Scientist: The binder covers a surface made largely of strands, with some adjoining loops, on a DUF124 domain-containing protein from Penicillium.

The target sequence, possibly a single domain, is MPQGTGTLTSDKGRVLGQFEVEGAQYIFVGNLTGFGQSFSIPNADVTYDAADQLHKESEGFEELPMEKDQIELRLKNGVAITGGFDMPFSDSEVKKGTIVGGGGKWLKL

The starting 74-residue minibinder is DLELLFKEKVGGITAYAVKDEDDDVIWVIAQAKVGNRLFHAILEVPKDASEEEVKEILKEAMEKLKEKIEKALQ

The predicted pose of the binder on its target:
Amino acid sequence: MPQGTGTLTSDKGRVLGQFEVEGAQYIFVGNLTGFGQSFSIPNADVTYDAADQLHKESEGFEELPMEKDQIELRLKNGVAITGGFDMPFSDSEVKKGTIVGGGGKWLKL
Amino acid sequence: DLELLFKEKVGGITAYAVKDEDDDVIWVIAQAKVGNRLFHAILEVPKDASEEEVKEILKEAMEKLKEKIEKALQ
Repeated sequence: MPQGTGTLTSDKGRVLGQFEVEGAQYIFVGNLTGFGQSFSIPNADVTYDAADQLHKESEGFEELPMEKDQIELRLKNGVAITGGFDMPFSDSEVKKGTIVGGGGKWLKL
Repeated sequence: DLELLFKEKVGGITAYAVKDEDDDVIWVIAQAKVGNRLFHAILEVPKDASEEEVKEILKEAMEKLKEKIEKALQ
């Protein structure tokens, strides 16, 4: 699968990503539901079938269980953003049964 | 829809202003990687702000980020 690399952050549910994909810069702007704590992912990956899936129209996330040390944000069109937190959460910060959702959109710079 | 207004990189800090037409806001964003840490600052700017106001807020965001980095390294 083709893969881009970059960063991902969340602050009060506002998700922001910046990726290099096939020699171009892309920004992801979105929201996260189900989990409101801030995090940073200094080395995030985006995987896709074709770069035109990183489009300006909004796409929803598949609802997935939250993990303490990493996140997977899977857009319904098959694009996935993954990466490990720079400061993993404790068990008390990520409660059992936490499900995250939301969505977002892309801007090619 | 999103629109890039301008972008700046100074001393390892990357900053940009992005107009978000759907939410009627301008996002001013600054980021820097220091080791395995990613530092960021996000400021929300009214959609009717002038170019000069957005540039000043971008400068503020970069200064805010610099302070977060310095505090974390002490």

How should I read the comparisons?

Colleague: All structures and binding changes here are computed, and none is confirmed by measurement. Each candidate adds mutations to the template, the best binder so far.

Scientist: Binder Leu4 rests on target Leu109, while binder Leu38 lies against target Thr7, Thr9, Ser40 and Pro42. Do L4F and L38A favour binding?

Colleague: They make little predicted difference, so the template stays. Phe4 still meets target Leu109. Ala38 packs only on target Thr7 but keeps the backbone hydrogen bond to target Ser40, which may matter more than side-chain bulk.

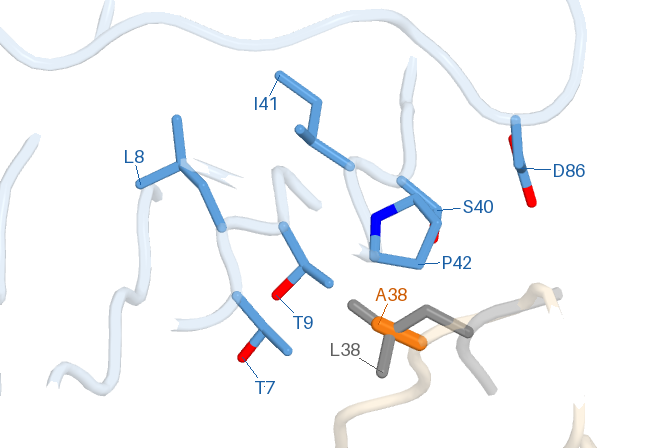
L38A near target Thr7, Thr9, Ser40 and Pro42, with the old side chain gray, the new one orange and target residues blue. Each close-up shows one of several predicted models, with close polar atoms joined by dashes; a bond that most other predictions lack is treated as absent in the text.

Scientist: Evaluate R37W with L38K. Binder Arg37 only grazes target Asp86, next to Leu38 and its broader contacts.

Colleague: The candidate probably underperforms the template. The binder shifts, Trp37 finds no lasting partner, and Lys38 merely brushes target Thr5. Losing both the packing and the backbone bond at 38 is a plausible cause.

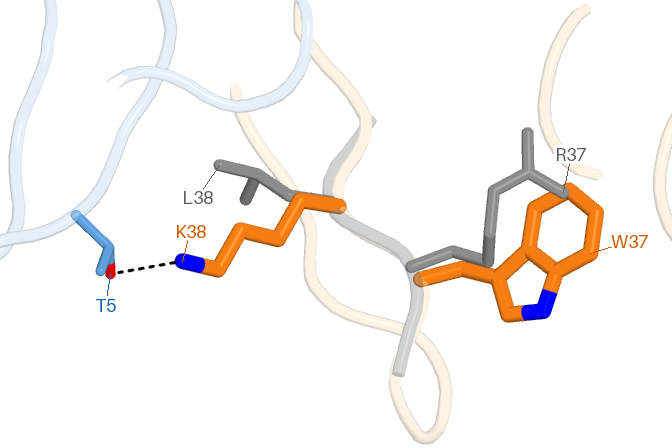
L38K and R37W with target Thr5, the old binder overlaid on the new pose.

Scientist: L4T, D20H and D23L replace the leucine on target Leu109 and the aspartates paired with target Lys105 and Arg14. Would skipping them mean missing a better binder?

Colleague: No, predicted binding falls sharply, and the binder has no reliable placement. Removing two salt bridges and shrinking a hydrophobic contact could all contribute.

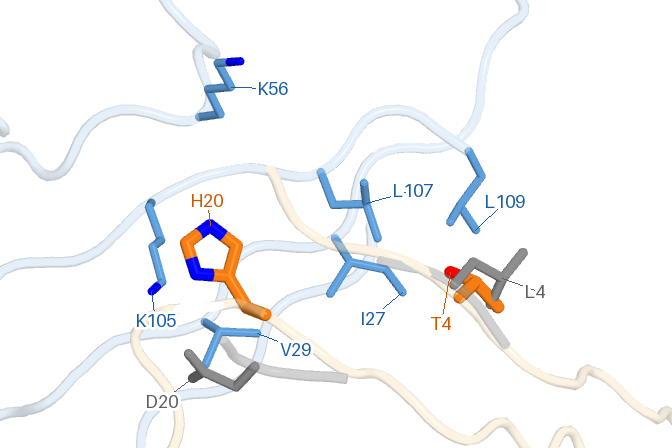
D20H and L4T overlaid on the earlier pose, near target Lys105, Leu107 and Leu109.

Scientist: How does V18Q with R37N compare? Binder Val18 lightly touches target Ile27 and Leu107, and Arg37 grazes target Asp86.

Colleague: Its predicted affinity falls far short, with no dependable pose. Such faint contacts hardly explain that, though polar glutamine may suit those hydrophobic neighbours poorly.

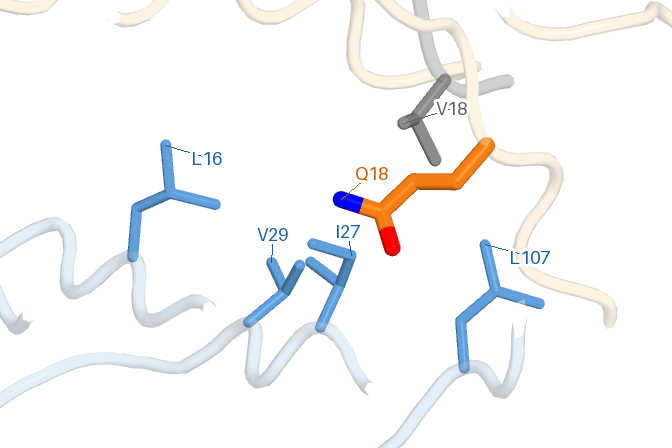
V18Q near target Leu16, Ile27, Val29 and Leu107.

Scientist: Binder His40 sits on target Thr9, and Leu4 on target Leu109. Do L4M and H40L help or hinder?

Colleague: They disfavour binding in the prediction. Both keep their partners, and Leu40 adds target Leu16. The cost may lie elsewhere, since binder Asp1 loses its salt bridge to target Lys56 and binder Gln31 its hydrogen bond to target Thr7.

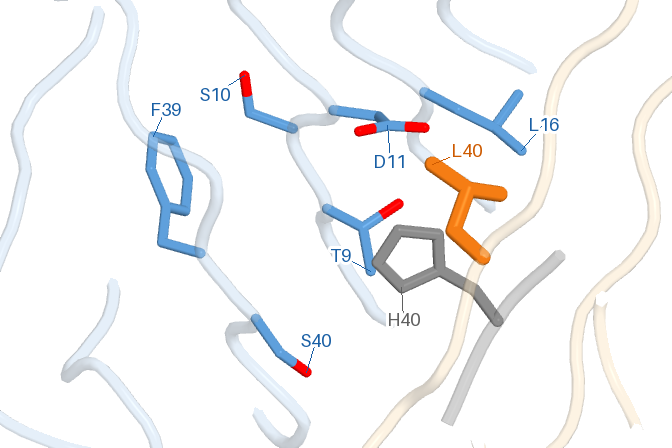
H40L near target Thr9, Asp11 and Leu16.

Scientist: Assess K33T with R37Y. Binder Lys33 hydrogen-bonds to target Asn43 and the backbone of Pro42, while Arg37 skims target Asp86.

Colleague: It probably matches the template, which stays. Thr33 has no lasting contact, but Tyr37 settles against target Asp86 and Met87, perhaps offsetting the loss.

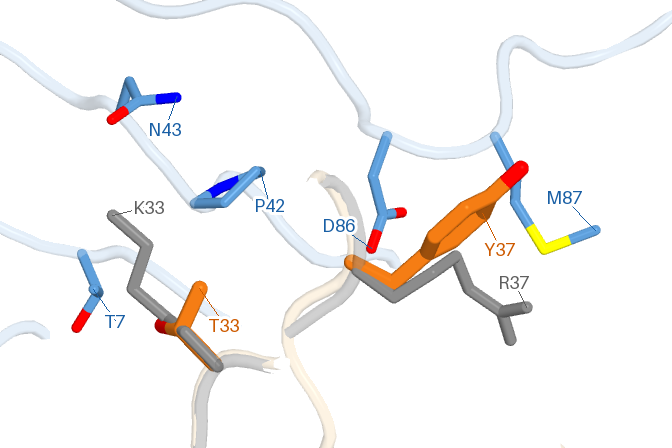
R37Y and K33T near target Pro42, Asn43, Asp86 and Met87.

Scientist: Would I miss a better binder by dropping D1Q with H40P? Binder Asp1 pairs with target Lys56, and His40 touches target Thr9.

Colleague: No, it is predicted to bind about the same. Both new residues touch the same partners, though Gln1 cannot form the salt bridge, which therefore looks dispensable. Proline usually disrupts strands, yet seems tolerated here.

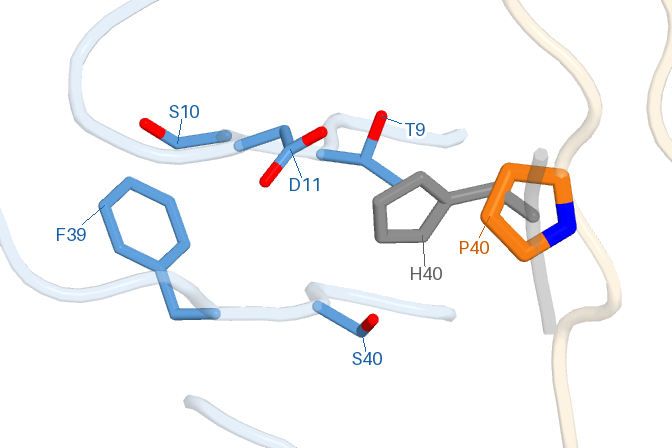
H40P near target Thr9, Ser10 and Asp11.

Scientist: Binder Gln31 hydrogen-bonds to target Thr7, and binder Asn36 brushes target Pro42, Asn43 and Asp86. How does Q31E with N36K compare?

Colleague: It far outperforms the template in predicted affinity and replaces it. Glu31 bonds to both target Thr7 and Gln18, and binder Lys7 also bonds to that glutamine. Lys36 makes only glancing contact. A carboxylate may suit this polar patch, although the mutations' shares cannot be separated.

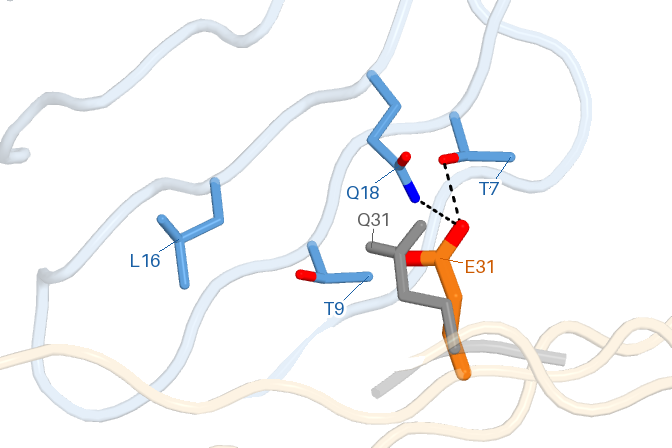
Q31E near target Thr7, Thr9, Leu16 and Gln18.

Scientist: Binder Ile29 now packs on target Thr9 and Leu16, while His40 touches target Thr9 and hydrogen-bonds to target Asp11 and Ser40. Do I29H and H40F favour binding?

Colleague: They do in the prediction, and both enter the template. His29 hydrogen-bonds to target Thr9 while staying on Leu16. Phe40 spreads across target Thr9, Ser10, Asp11, Phe39 and Ser40, so broad ring packing may outweigh the lost hydrogen bonds.

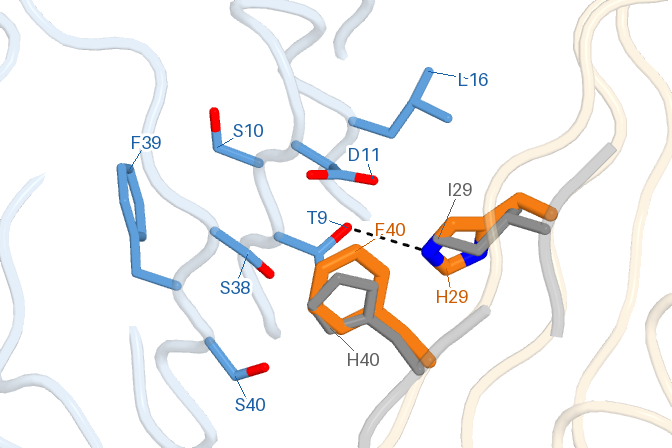
H40F and I29H near target Thr9, Ser10, Asp11, Leu16, Phe39 and Ser40.

Scientist: Evaluate R37K, L38I and F40Y. Binder Arg37 now forms a salt bridge with target Asp86, Leu38 makes backbone bonds to target Ser40 and Asp86, and Phe40 covers the patch around target Thr9.

Colleague: The candidate probably underperforms. Lys37 hardly reaches target Asp86, and Ile38 keeps its packing but loses the backbone bonds. Tyr40 bonds to the backbone of target Ser10 and Phe39, apparently without compensating.

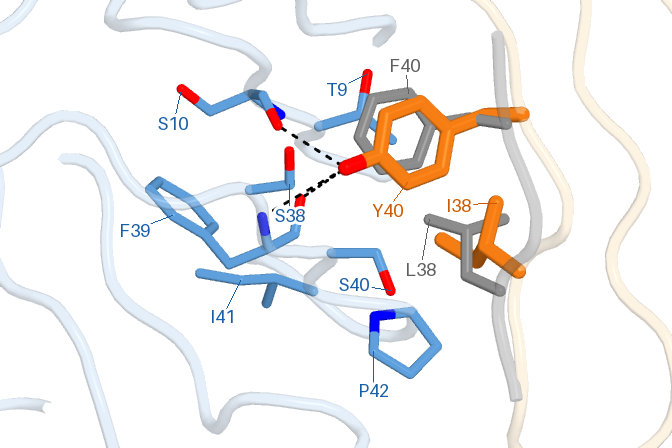
L38I and F40Y near target Thr9, Ser10, Phe39, Ser40 and Pro42.

Scientist: Binder Trp27 leans on target Arg14, and binder Lys64, in the helix, has no regular partner. Would dropping W27L with K64E forfeit a gain?

Colleague: No, expected binding is about the same, and the template stays. Leu27 still leans on target Arg14, which gains a salt bridge from binder Glu44, while Glu64 remains out of contact. An aromatic ring at 27 seems optional.

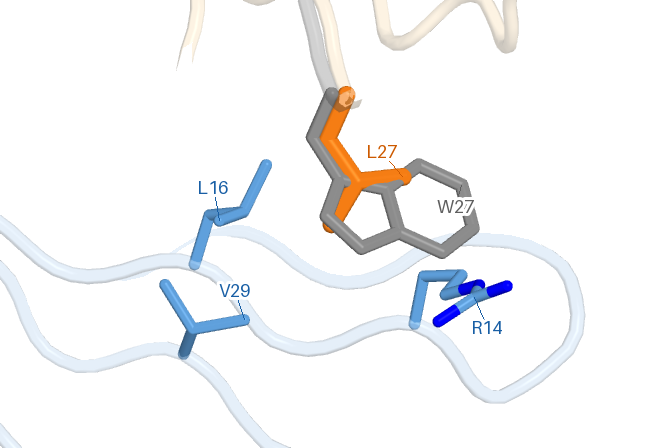
W27L near target Arg14, Leu16 and Val29.

Scientist: How does the candidate with D23E, I42M and I57K compare? Binder Asp23 pairs with target Arg14, Ile42 touches target Leu16, and Ile57 sits in the helix without a target partner.

Colleague: It outperforms the template in the prediction, so all three carry forward. Glu23 keeps the salt bridge, and Lys57 makes no lasting contact. Met42 reaches target Thr9, Ser10, Arg14 and Leu16. Its long, flexible chain may fit this surface better, though its effect isn't isolated.

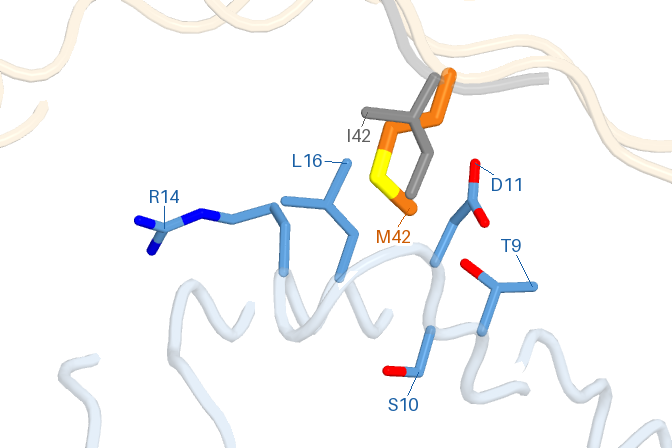
I42M near target Thr9, Ser10, Arg14 and Leu16.

Scientist: Binder His29 now packs on target Thr9 and Leu16, and Phe40 on target Thr9, Ser10 and Asp11. Do H29R and F40A help or hinder?

Colleague: They are predicted to hinder binding. Arg29 keeps both partners and hydrogen-bonds to target Thr9, but Ala40 scarcely reaches that threonine, and binder Met42 loses it. The missing ring is the likelier cause.

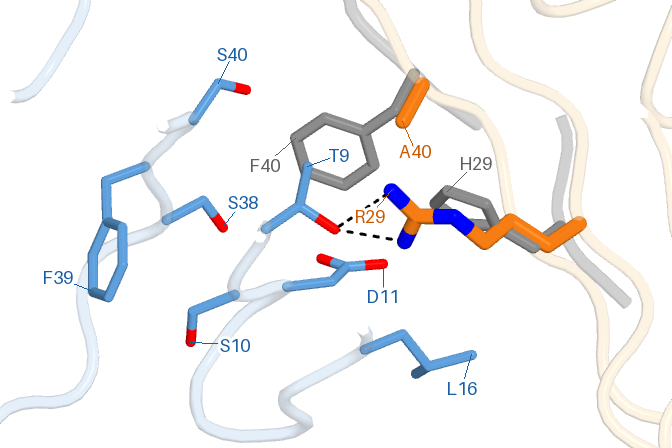
F40A and H29R near target Thr9, Ser10, Asp11 and Leu16.

Scientist: Assess E3D, K7A and F40V. Binder Glu3 skims target Leu107, Lys7 lies against target Leu109, and Phe40 spans target Thr9 to Asp11.

Colleague: The candidate probably underperforms by a wide margin. Asp3 still skims its partner, but Ala7 loses contact and Val40 holds only target Thr9. Shorter side chains seem to thin the packing in two places at once.

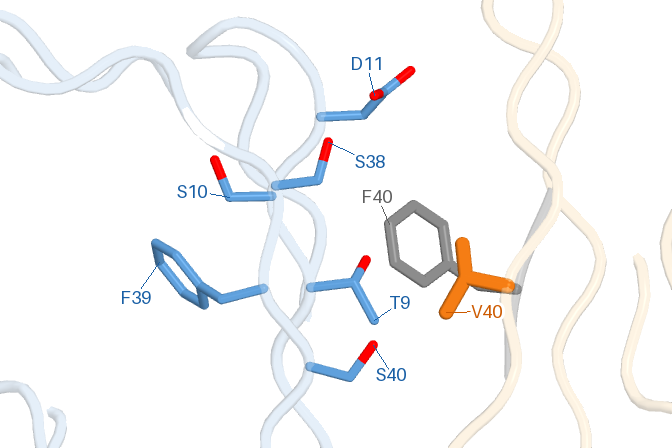
F40V near target Thr9, Ser10 and Asp11.

Scientist: Binder Leu2 nestles against target Val29, Lys105 and Leu107, and Glu31 bonds to target Thr7. Would skipping L2F with E31Q mean missing a better binder?

Colleague: No, predicted binding declines. Phe2 adds target Trp106 and Gln31 keeps the hydrogen bond, so the contacts don't explain it. The lost charge at 31 or the extra bulk at 2 could be responsible.

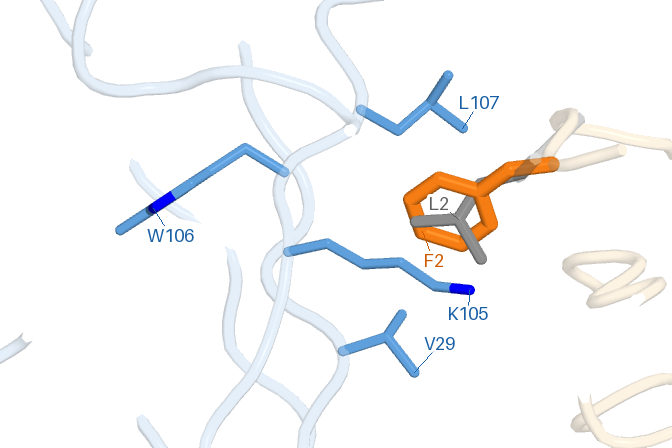
L2F near target Val29, Lys105, Trp106 and Leu107.

Scientist: How does L38I with F40S compare? Both old binder residues touch target Thr9, with Leu38 extending to target Pro42 and Phe40 to target Asp11.

Colleague: It falls short in predicted affinity. Ile38 keeps its backbone bonds but leaves target Thr9, Ser40 of the binder touches only that threonine, and binder Arg37 loses its salt bridge. Reduced coverage again looks costly.

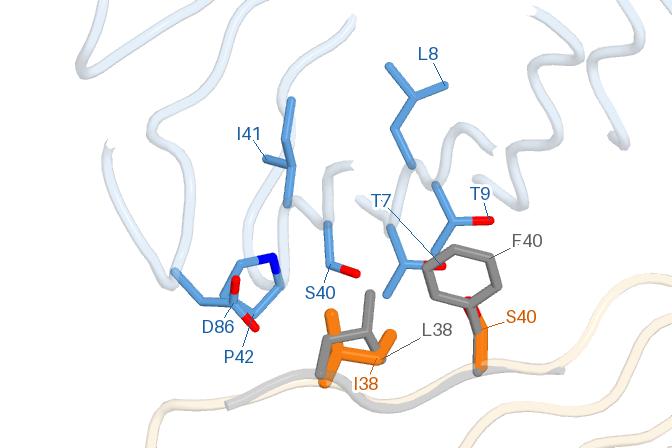
L38I and F40S near target Thr7, Thr9, Ser40, Pro42 and Asp86.

Scientist: Binder Asp22 pairs with target Lys105, and Glu31 bonds to target Thr7. Do D22E and E31D favour binding?

Colleague: They neither favour nor disfavour it in the prediction, so the template stays. Glu22 keeps the salt bridge and adds a hydrogen bond to target Ser58. The shorter Asp31 loses contact, hinting that charge matters more there than the bond, unless Glu22 compensates.

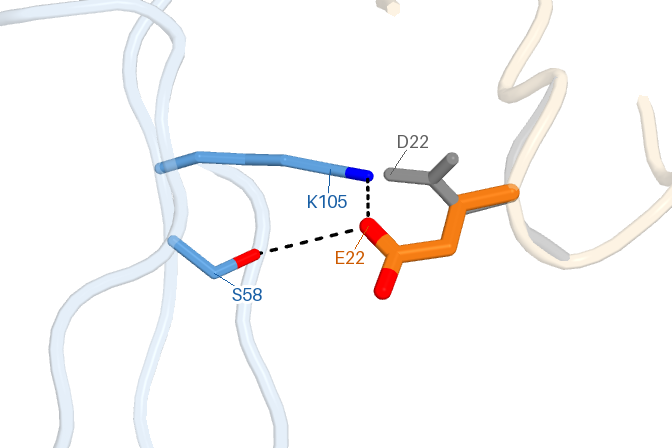
D22E near target Ser58 and Lys105.

Scientist: Evaluate L4Y with K7R. Both old binder residues rest on target Leu109.

Colleague: It probably underperforms the template. Tyr4 adds target Leu107, but Arg7 only brushes target Gln18, Gln25 and Leu109, and binder Val18 leaves target Ile27. The larger groups may unsettle neighbouring packing.

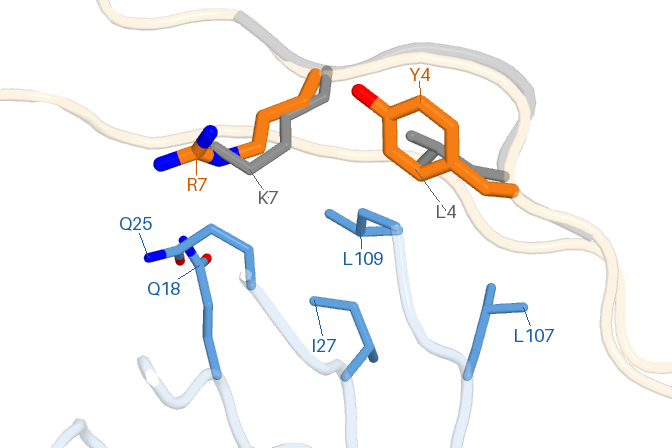
L4Y and K7R near target Gln18, Gln25, Ile27, Leu107 and Leu109.

Scientist: Which design comes out best overall?

Colleague: The one carrying I29H, Q31E, N36K, H40F, D23E, I42M and I57K. It is predicted to bind far better than the start, with a confidently modelled interface.

Its sequence is DLELLFKEKVGGITAYAVKDEDEDVIWVHAEAKVGKRLFFAMLEVPKDASEEEVKEKLKEAMEKLKEKIEKALQ

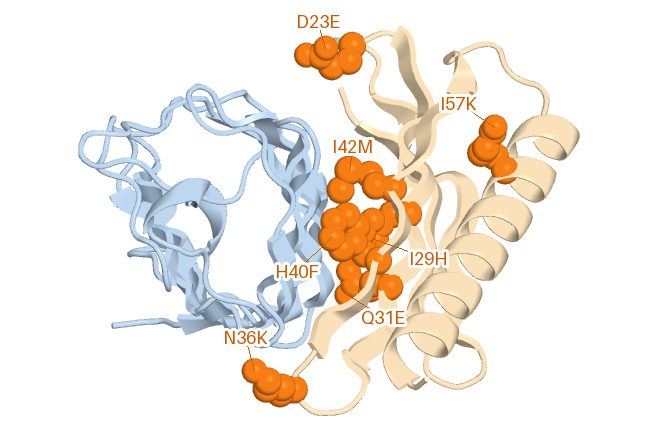
The final complex, with the target pale blue, the binder pale orange and side chains differing from the start as orange spheres.

Scientist: What does this target want from a binder?

Colleague: Allowing that the mutations come in groups, the predictions favour broad packing around target Thr9 and Leu16, supplied by binder His29, Phe40 and Met42. Beside them, binder Leu38 provides backbone bonds and Arg37 pairs with target Asp86. They also favour an acid at binder position 31, near target Thr7, and acids at 20, 22 and 23 facing target Lys105 and Arg14.

Binder Leu2, Leu4, Tyr16, Val18 and the aliphatic part of Lys7 cover the hydrophobic patch of target Ile27, Val29, Leu107 and Leu109. Binder positions 1, 27 and 33 look more forgiving. The predictions argue against swapping Phe40 for a small residue, putting lysine at 38, making 4 or 18 polar, or stripping away the acids that face the target's positive charges.